The target was an HMA domain-containing protein from Methylobacteriaceae, possibly a single domain of it: MVRYKVEKMGCGGCAKGVTRAVLGVEPEARVDIDLGAKLVTVSGAGGPAERIARAITAAGYPAEPLPAAA

The starting binder was a nanobody of 121 residues: QVQLVESGGGLVQPGGSLRLSCAASGFTFSDYSMYWVRQPPGKGLEWVSGITSDSSIIIYADSVEGRFTIIRDNDKKMVYLQMTSLKTEDTAVYYCAKGPTKGITFGPAYEGQGTQVTVSS

Backbone model:
Amino acid sequence: MVRYKVEKMGCGGCAKGVTRAVLGVEPEARVDIDLGAKLVTVSGAGGPAERIARAITAAGYPAEPLPAAA
Amino acid sequence: QVQLVESGGGLVQPGGSLRLSCAASGFTFSDYSMYWVRQPPGKGLEWVSGITSDSSIIIYADSVEGRFTIIRDNDKKMVYLQMTSLKTEDTAVYYCAKGPTKGITFGPAYEGQGTQVTVSS
């Protein structure tokens, strides 16, 4: 499970674009979108967090992986 | 124990309409977002639509936007999917699923038996 901060994600259309980018590289993943927190939580992905971050960024939404909880 | 029971599927011609129902129990329904996924024949699960607990945010997959409407009734603990202008590509088993307390879930899930929708000329 990796969380991503996506500051430009402000609406339902943005959430669909972000989700499409994630599922394009990790089609079996679960994506939880919190528009208020601008937070994307990806579960069930097998690949590196940076691949997902690059995919979201390439879709127009700069994304930054958050560190695991201490 | 979470239970979700889908119903309302059937056989319909292209251009037709159906309304799917999802009866929920075993959790505080009004606190959670809900969503629909579908599984076309021989394919994986495909996300269809989601709705927040208070219905303030509603999102559709591009393939169904403008044709499908998700509705929830928190008093009756029901989620509905009103489908119109149905296409053969909409043929699938449809499942409802429980999402988070905030935001909307995308991705594969099923917790019930599903309801078959078949669109065929």
């Amino acid at each position: 499970m990796v969380r991503y901060k996506v500051e430009k994600m402000g609406c339902g259309g943005c959430a669909k674009g972000v989700t499409r980018a994630v599922l394009g590289v990790e089609p079996e993943a679960r994506v939880d979108i919190d528009l208020g927190a601008k937070l994307v939580t990806v579960s069930g992905a097998g690949g590196p967090a940076e691949r997902i971050a690059r995919a979201i960024t390439a879709a127009g939404y700069p994304a930054e992986p958050l560190p695991a909880a201490a | 124990q979470v239970q979700l029971v889908e119903s309302g599927g059937g056989l319909v011609q292209p251009g037709g309409s159906l309304r799917l129902s999802c009866a929920a129990s075993g959790f505080t329904f009004s606190d959670y977002s809900m969503y629909w996924v579908r599984q076309p024949p021989g394919k994986g699960l495909e996300w269809v639509s989601g709705i927040t607990s208070d219905s303030s945010i509603i999102i559709y997959a591009d393939s169904v936007e403008g044709r499908f409407t998700i509705i929830r009734d928190n008093d009756k603990k029901m989620v509905y999917l009103q489908m119109t202008s149905l296409k053969t590509e909409d043929t699938a088993v449809y499942y409802c699923a429980k999402g988070p307390t905030k935001g909307i879930t995308f991705g594969p899930a099923y917790e019930g038996q599903g309801t078959q929708v078949t669109v065929s000329s």

Residues are numbered sequentially along each chain, not by an antibody scheme. All structures and binding effects here were computed, not measured.

The site spanned a helix and a neighboring strand of the target. At the helix, binder I59 lay against target G12 and K16, while binder D62 and E65 formed salt bridges with K16. Along the strand, I104 and F106 of the binder's CDR3 loop made backbone-to-backbone hydrogen bonds with target I33 and V31, respectively. Each design was made from, and compared with, the best one so far, called the parent.

The first design combined I104Y and T105D. Binder I104 had paired with the backbone of target I33, while T105 had touched target R30 and hydrogen-bonded to D32. By prediction, the pair probably left the binder holding less tightly. No reliable pose emerged. Aspartate might have repelled target D32, but this design could not separate the two replacements.

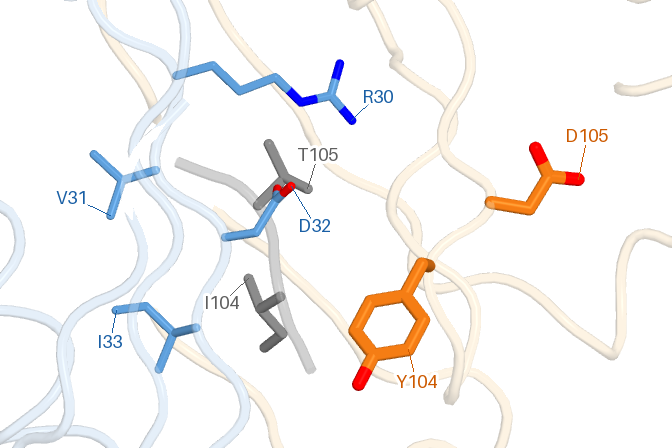
I104Y and T105D laid onto the parent's pose near target R30, V31, D32 and I33, with old side chains gray, new ones orange and target residues blue. Here and below, any dashes link polar atoms that lie close in one sampled model; the discussion ignores those that don't recur across predictions.

Next, T52N changed a CDR2 residue that had no lasting contact with the target. Modeling suggested looser binding than the parent's. The variant could not be placed with confidence, and the contacts did not explain why.

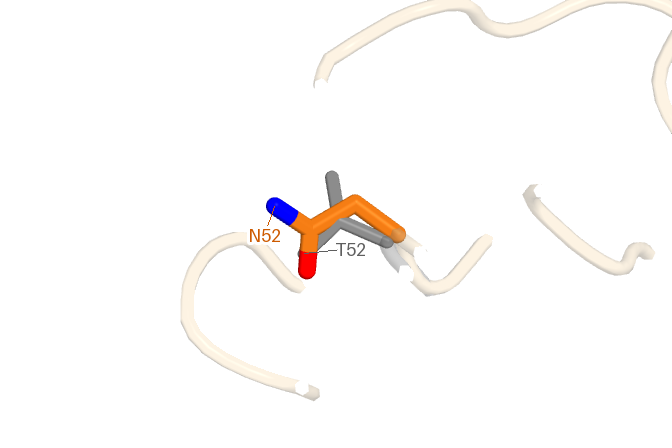
T52N laid onto the parent's pose, with no target residue close enough to draw.

I104Y was then tried alone, at the binder position paired with target I33. After this replacement, predicted affinity was lower, and the pose was uncertain. Tyrosine offers the same backbone groups as isoleucine, so its larger side chain may have disturbed the loop shape that presented them.

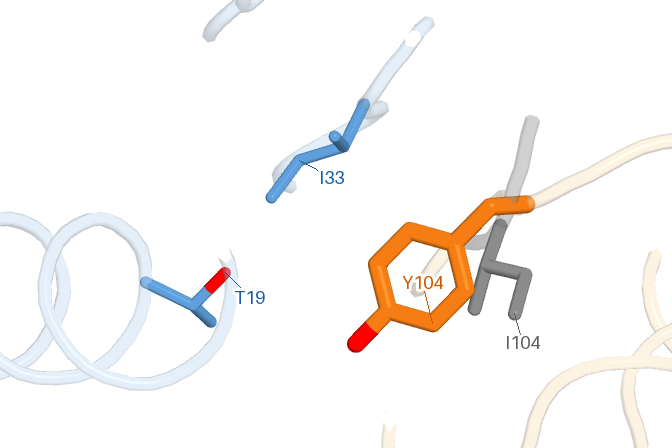
I104Y beside target T19 and I33.

T105I put a hydrocarbon side chain where threonine had touched target R30 and hydrogen-bonded to D32. The computed verdict was detrimental. No dependable pose was found, and loss of the hydroxyl that bonded to D32 was a plausible cause.

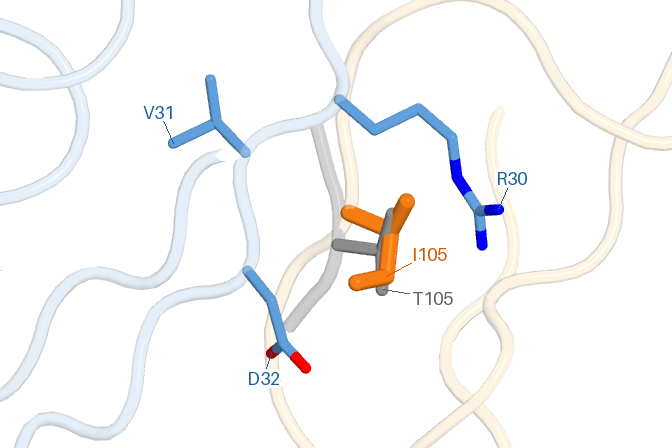
T105I beside target R30, V31 and D32.

G103H added a side chain to a CDR3 position that had only grazed target I33. The binder showed a predicted gain in affinity, and this design became the parent. H103 rested against target I33 and D34 and hydrogen-bonded to D34. Imidazole offers both a flat packing surface and a hydrogen-bond donor, which likely suited a hydrophobic residue next to an acidic one.

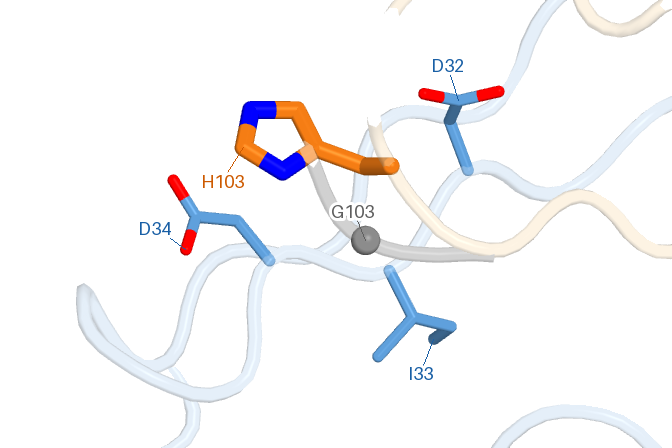
G103H beside target D32, I33 and D34.

On this parent, T105V replaced the threonine that met target R30 and D32 with a residue of nearly the same shape. In the calculations, it appeared to compromise binding severely, leaving no trustworthy pose. Valine has a methyl in place of the hydroxyl, which pointed to that hydroxyl mattering in this version of the loop.

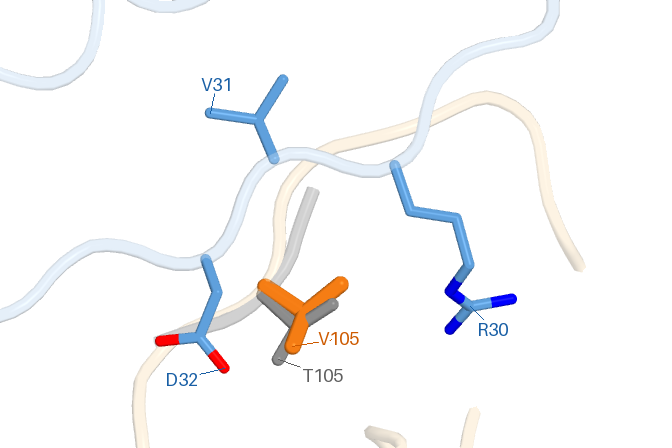
T105V beside target R30, V31 and D32.

H103Q exchanged the ring lying against target I33 and D34 for a flexible amide. The prediction was that the binder probably held far less tightly. Its placement was unresolved. Since glutamine can also donate hydrogen bonds, that ability alone seemed insufficient here.

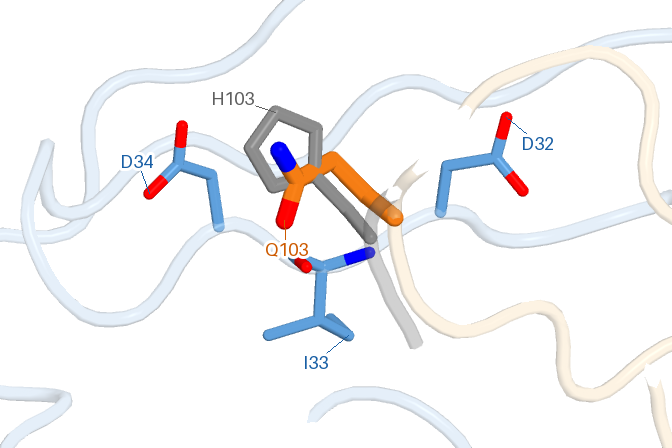
H103Q beside target D32, I33 and D34.

H103K and I104S together changed the histidine bonded to target D34 and the isoleucine paired with target I33. Modeling suggested that they greatly loosened binding, and it gave no reliable complex. Losing the ring, losing a strand-favoring isoleucine, or both could have been responsible.

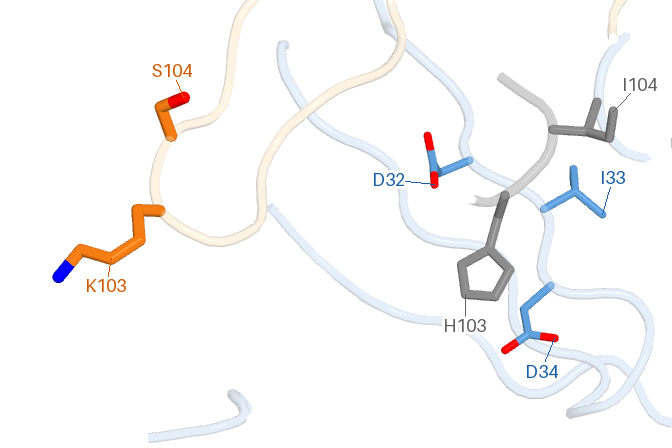
H103K and I104S laid onto the parent's pose near target D32, I33 and D34.

H103R placed a long, positive side chain where histidine had contacted target I33 and D34. Afterward, predicted affinity was much lower, with no convincing pose. Although target D32 and D34 are acidic, positive charge apparently could not substitute for the fit of the compact ring.

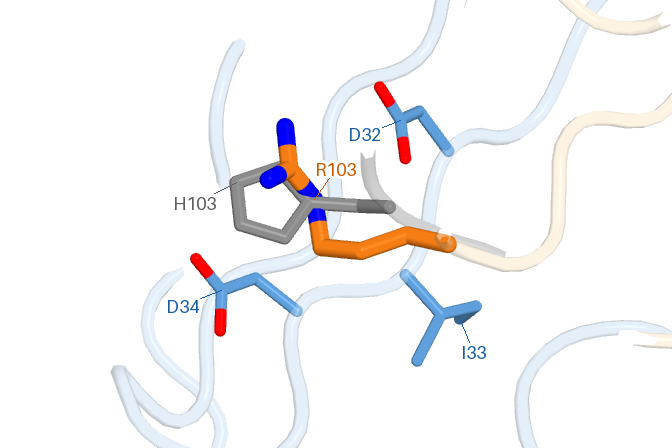
H103R beside target D32, I33 and D34.

P100L replaced a proline near the start of CDR3 that had leaned on target R30. The computed verdict was strongly beneficial, and the replacement was carried forward with H103. L100 touched both target R30 and D32. Elsewhere, binder K98 gained a backbone hydrogen bond to target R30, binder A109 also met R30, and binder P108 reached target E28. Removing proline's backbone constraint may have let the loop settle more fully, with leucine adding packing surface. Binder T105 lost its hydrogen bond to target D32, so that bond seemed dispensable in the new arrangement.

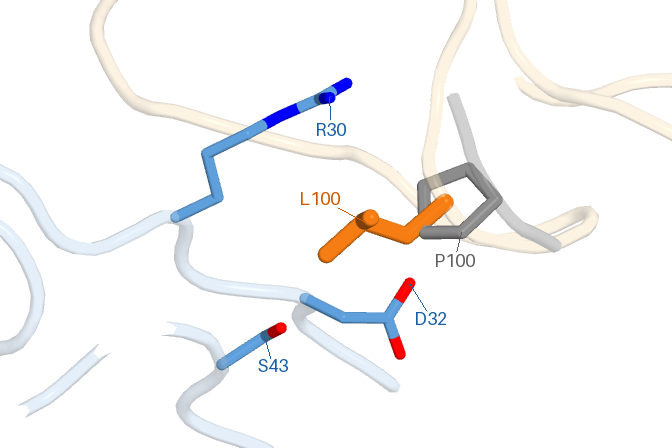
P100L beside target R30, D32 and S43.

The next design combined T52N and T101S. In the parent, T52 had no consistent target contact, while T101 both touched and hydrogen-bonded to target D32. The binder showed a predicted gain in affinity, and both replacements entered the parent. N52 still made no stable contact. S101 kept the hydrogen bond without the packing, and binder F106 newly touched target A15. A small adjustment of the loop was possible, but neither replacement could take the credit: T101S was never tried alone, and T52N alone had been unfavorable on a different parent.

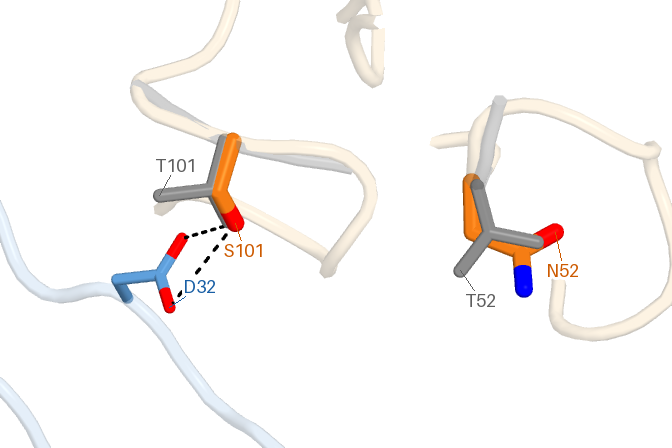
T101S and T52N, shown with target D32.

L100W introduced a bulky indole where leucine had lain against target R30 and D32. In the calculations, it appeared to weaken binding greatly. W100 still touched both residues, but binder Y35 lost a hydrogen bond to target R30, and binder F106 lost contact with target A15. The larger ring probably kept its own contacts at the expense of others.

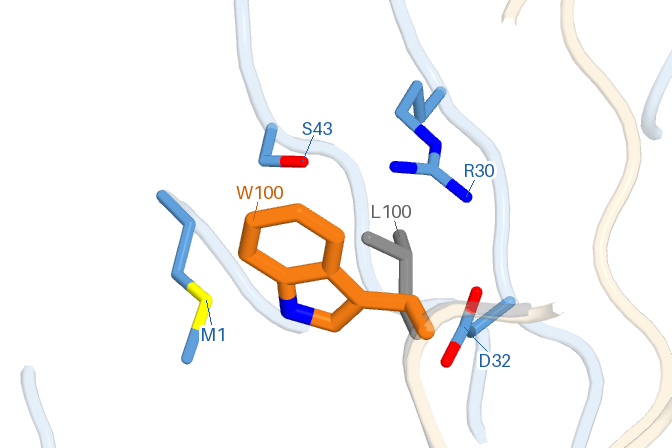
L100W among target M1, R30, D32 and S43.

I104V and P108F were tried together. Binder I104 had paired with target I33, and binder P108 had rested on E28 in a target loop. By prediction, the pair probably left binding far weaker. With no dependable pose, trimming the isoleucine could not be distinguished from exchanging a rigid proline for a large aromatic residue.

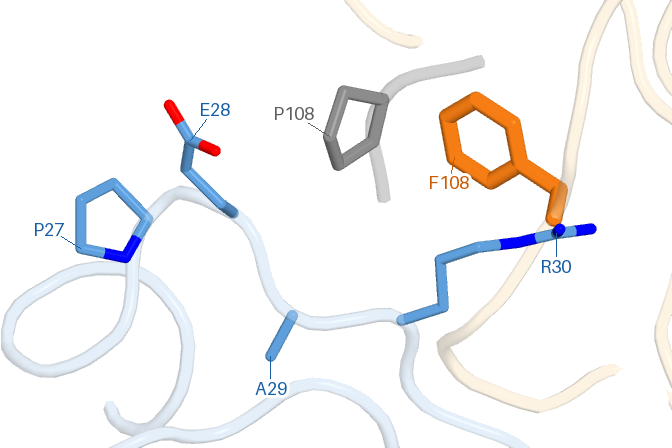
P108F laid onto the parent's pose near target P27, E28, A29 and R30.

H103S shortened the side chain that had covered target I33 and D34 and hydrogen-bonded to D34. The modeled complex suggested looser binding than the parent's. S103 still touched D34 but lost both the hydrogen bond and the I33 contact, probably for lack of reach. Binder T105 regained its bond to target D32, which evidently did not compensate.

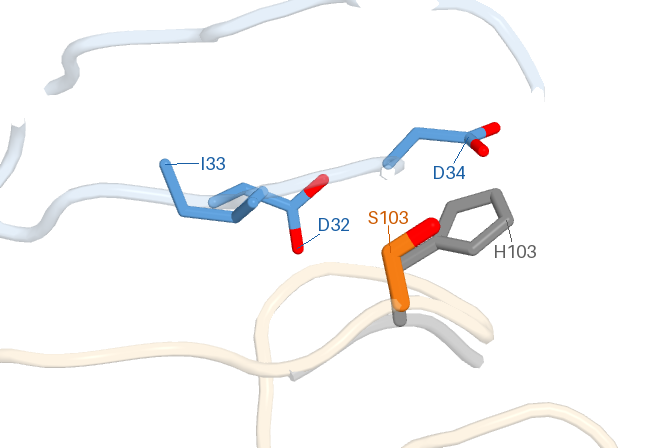
H103S beside target D32, I33 and D34.

I104R put a charged residue at the position whose backbone bonded to target I33. After the replacement, predicted affinity was far lower, and the binder had no well-defined placement. Together with I104Y, this suggested that the side chain mattered even at a backbone contact, perhaps because beta-branched isoleucine favors an extended conformation.

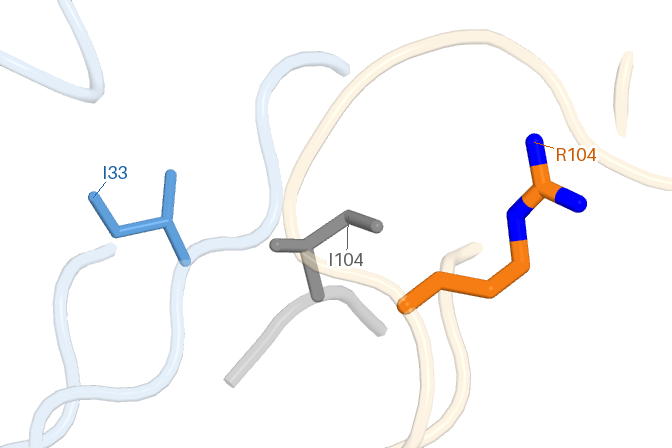
I104R beside target I33.

F106Y added a hydroxyl to the ring nestled among target A15, K16, T19 and I33. The computed verdict was strongly detrimental. Y106 retained the backbone bond to target V31 and the contacts with T19 and I33, but lost those with A15 and K16. Binder I59 also parted from target G12. The pocket probably could not accommodate the extra polar group without shifting the binder against the helix.

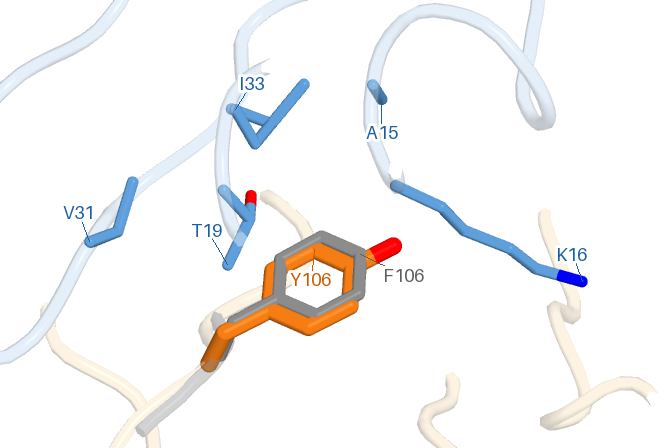
F106Y among target A15, K16, T19, V31 and I33.

F106Q exchanged the same ring, seated between the target's helix and strand, for a polar amide. The binder showed a large predicted loss in affinity relative to the parent. No reliable pose remained, presumably because glutamine could not supply the broad nonpolar surface of phenylalanine.

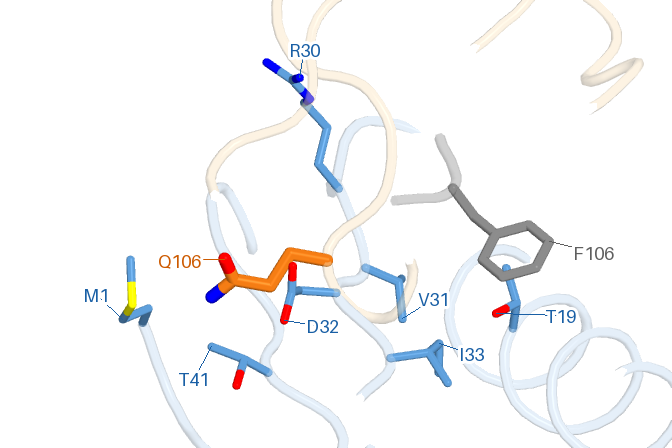
F106Q laid onto the parent's pose, with target M1, T19, R30, V31, D32, I33 and T41.

The best design overall carried T52N, P100L, T101S and G103H. Its interface was modeled with confidence, and it was predicted to bind far better than the starting nanobody.

Its sequence was: QVQLVESGGGLVQPGGSLRLSCAASGFTFSDYSMYWVRQPPGKGLEWVSGINSDSSIIIYADSVEGRFTIIRDNDKKMVYLQMTSLKTEDTAVYYCAKGLSKHITFGPAYEGQGTQVTVSS

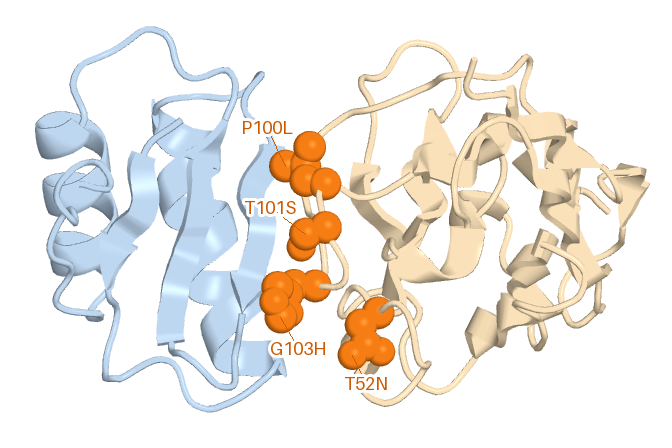
The whole final complex, with the target pale blue, the binder pale orange and the side chains that differ from the start as orange spheres.

For this target, the predictions favored a CDR3 that paired its backbone with target V31 and I33 and set a nonpolar ring between strand and helix. That meant isoleucine at binder position 104 and phenylalanine at 106. They also favored histidine at 103 against target I33 and D34, leucine at 100 across target R30 and D32, and a small hydroxyl-bearing residue at 101 bonded to D32. Around this core, binder I59, Y60, D62 and E65 engaged target K16, while binder Y35 and K98 bonded to target R30, although none of these was varied. Binder P108 rested on target E28 and was never replaced alone.

The predictions argued against tyrosine or glutamine at binder position 106, tyrosine or arginine at 104, tryptophan at 100, and either long, flexible or very small residues at 103. They also favored keeping T105, though its replacements were tested only before P100L. Throughout, fit appeared to count for more than added bulk or charge.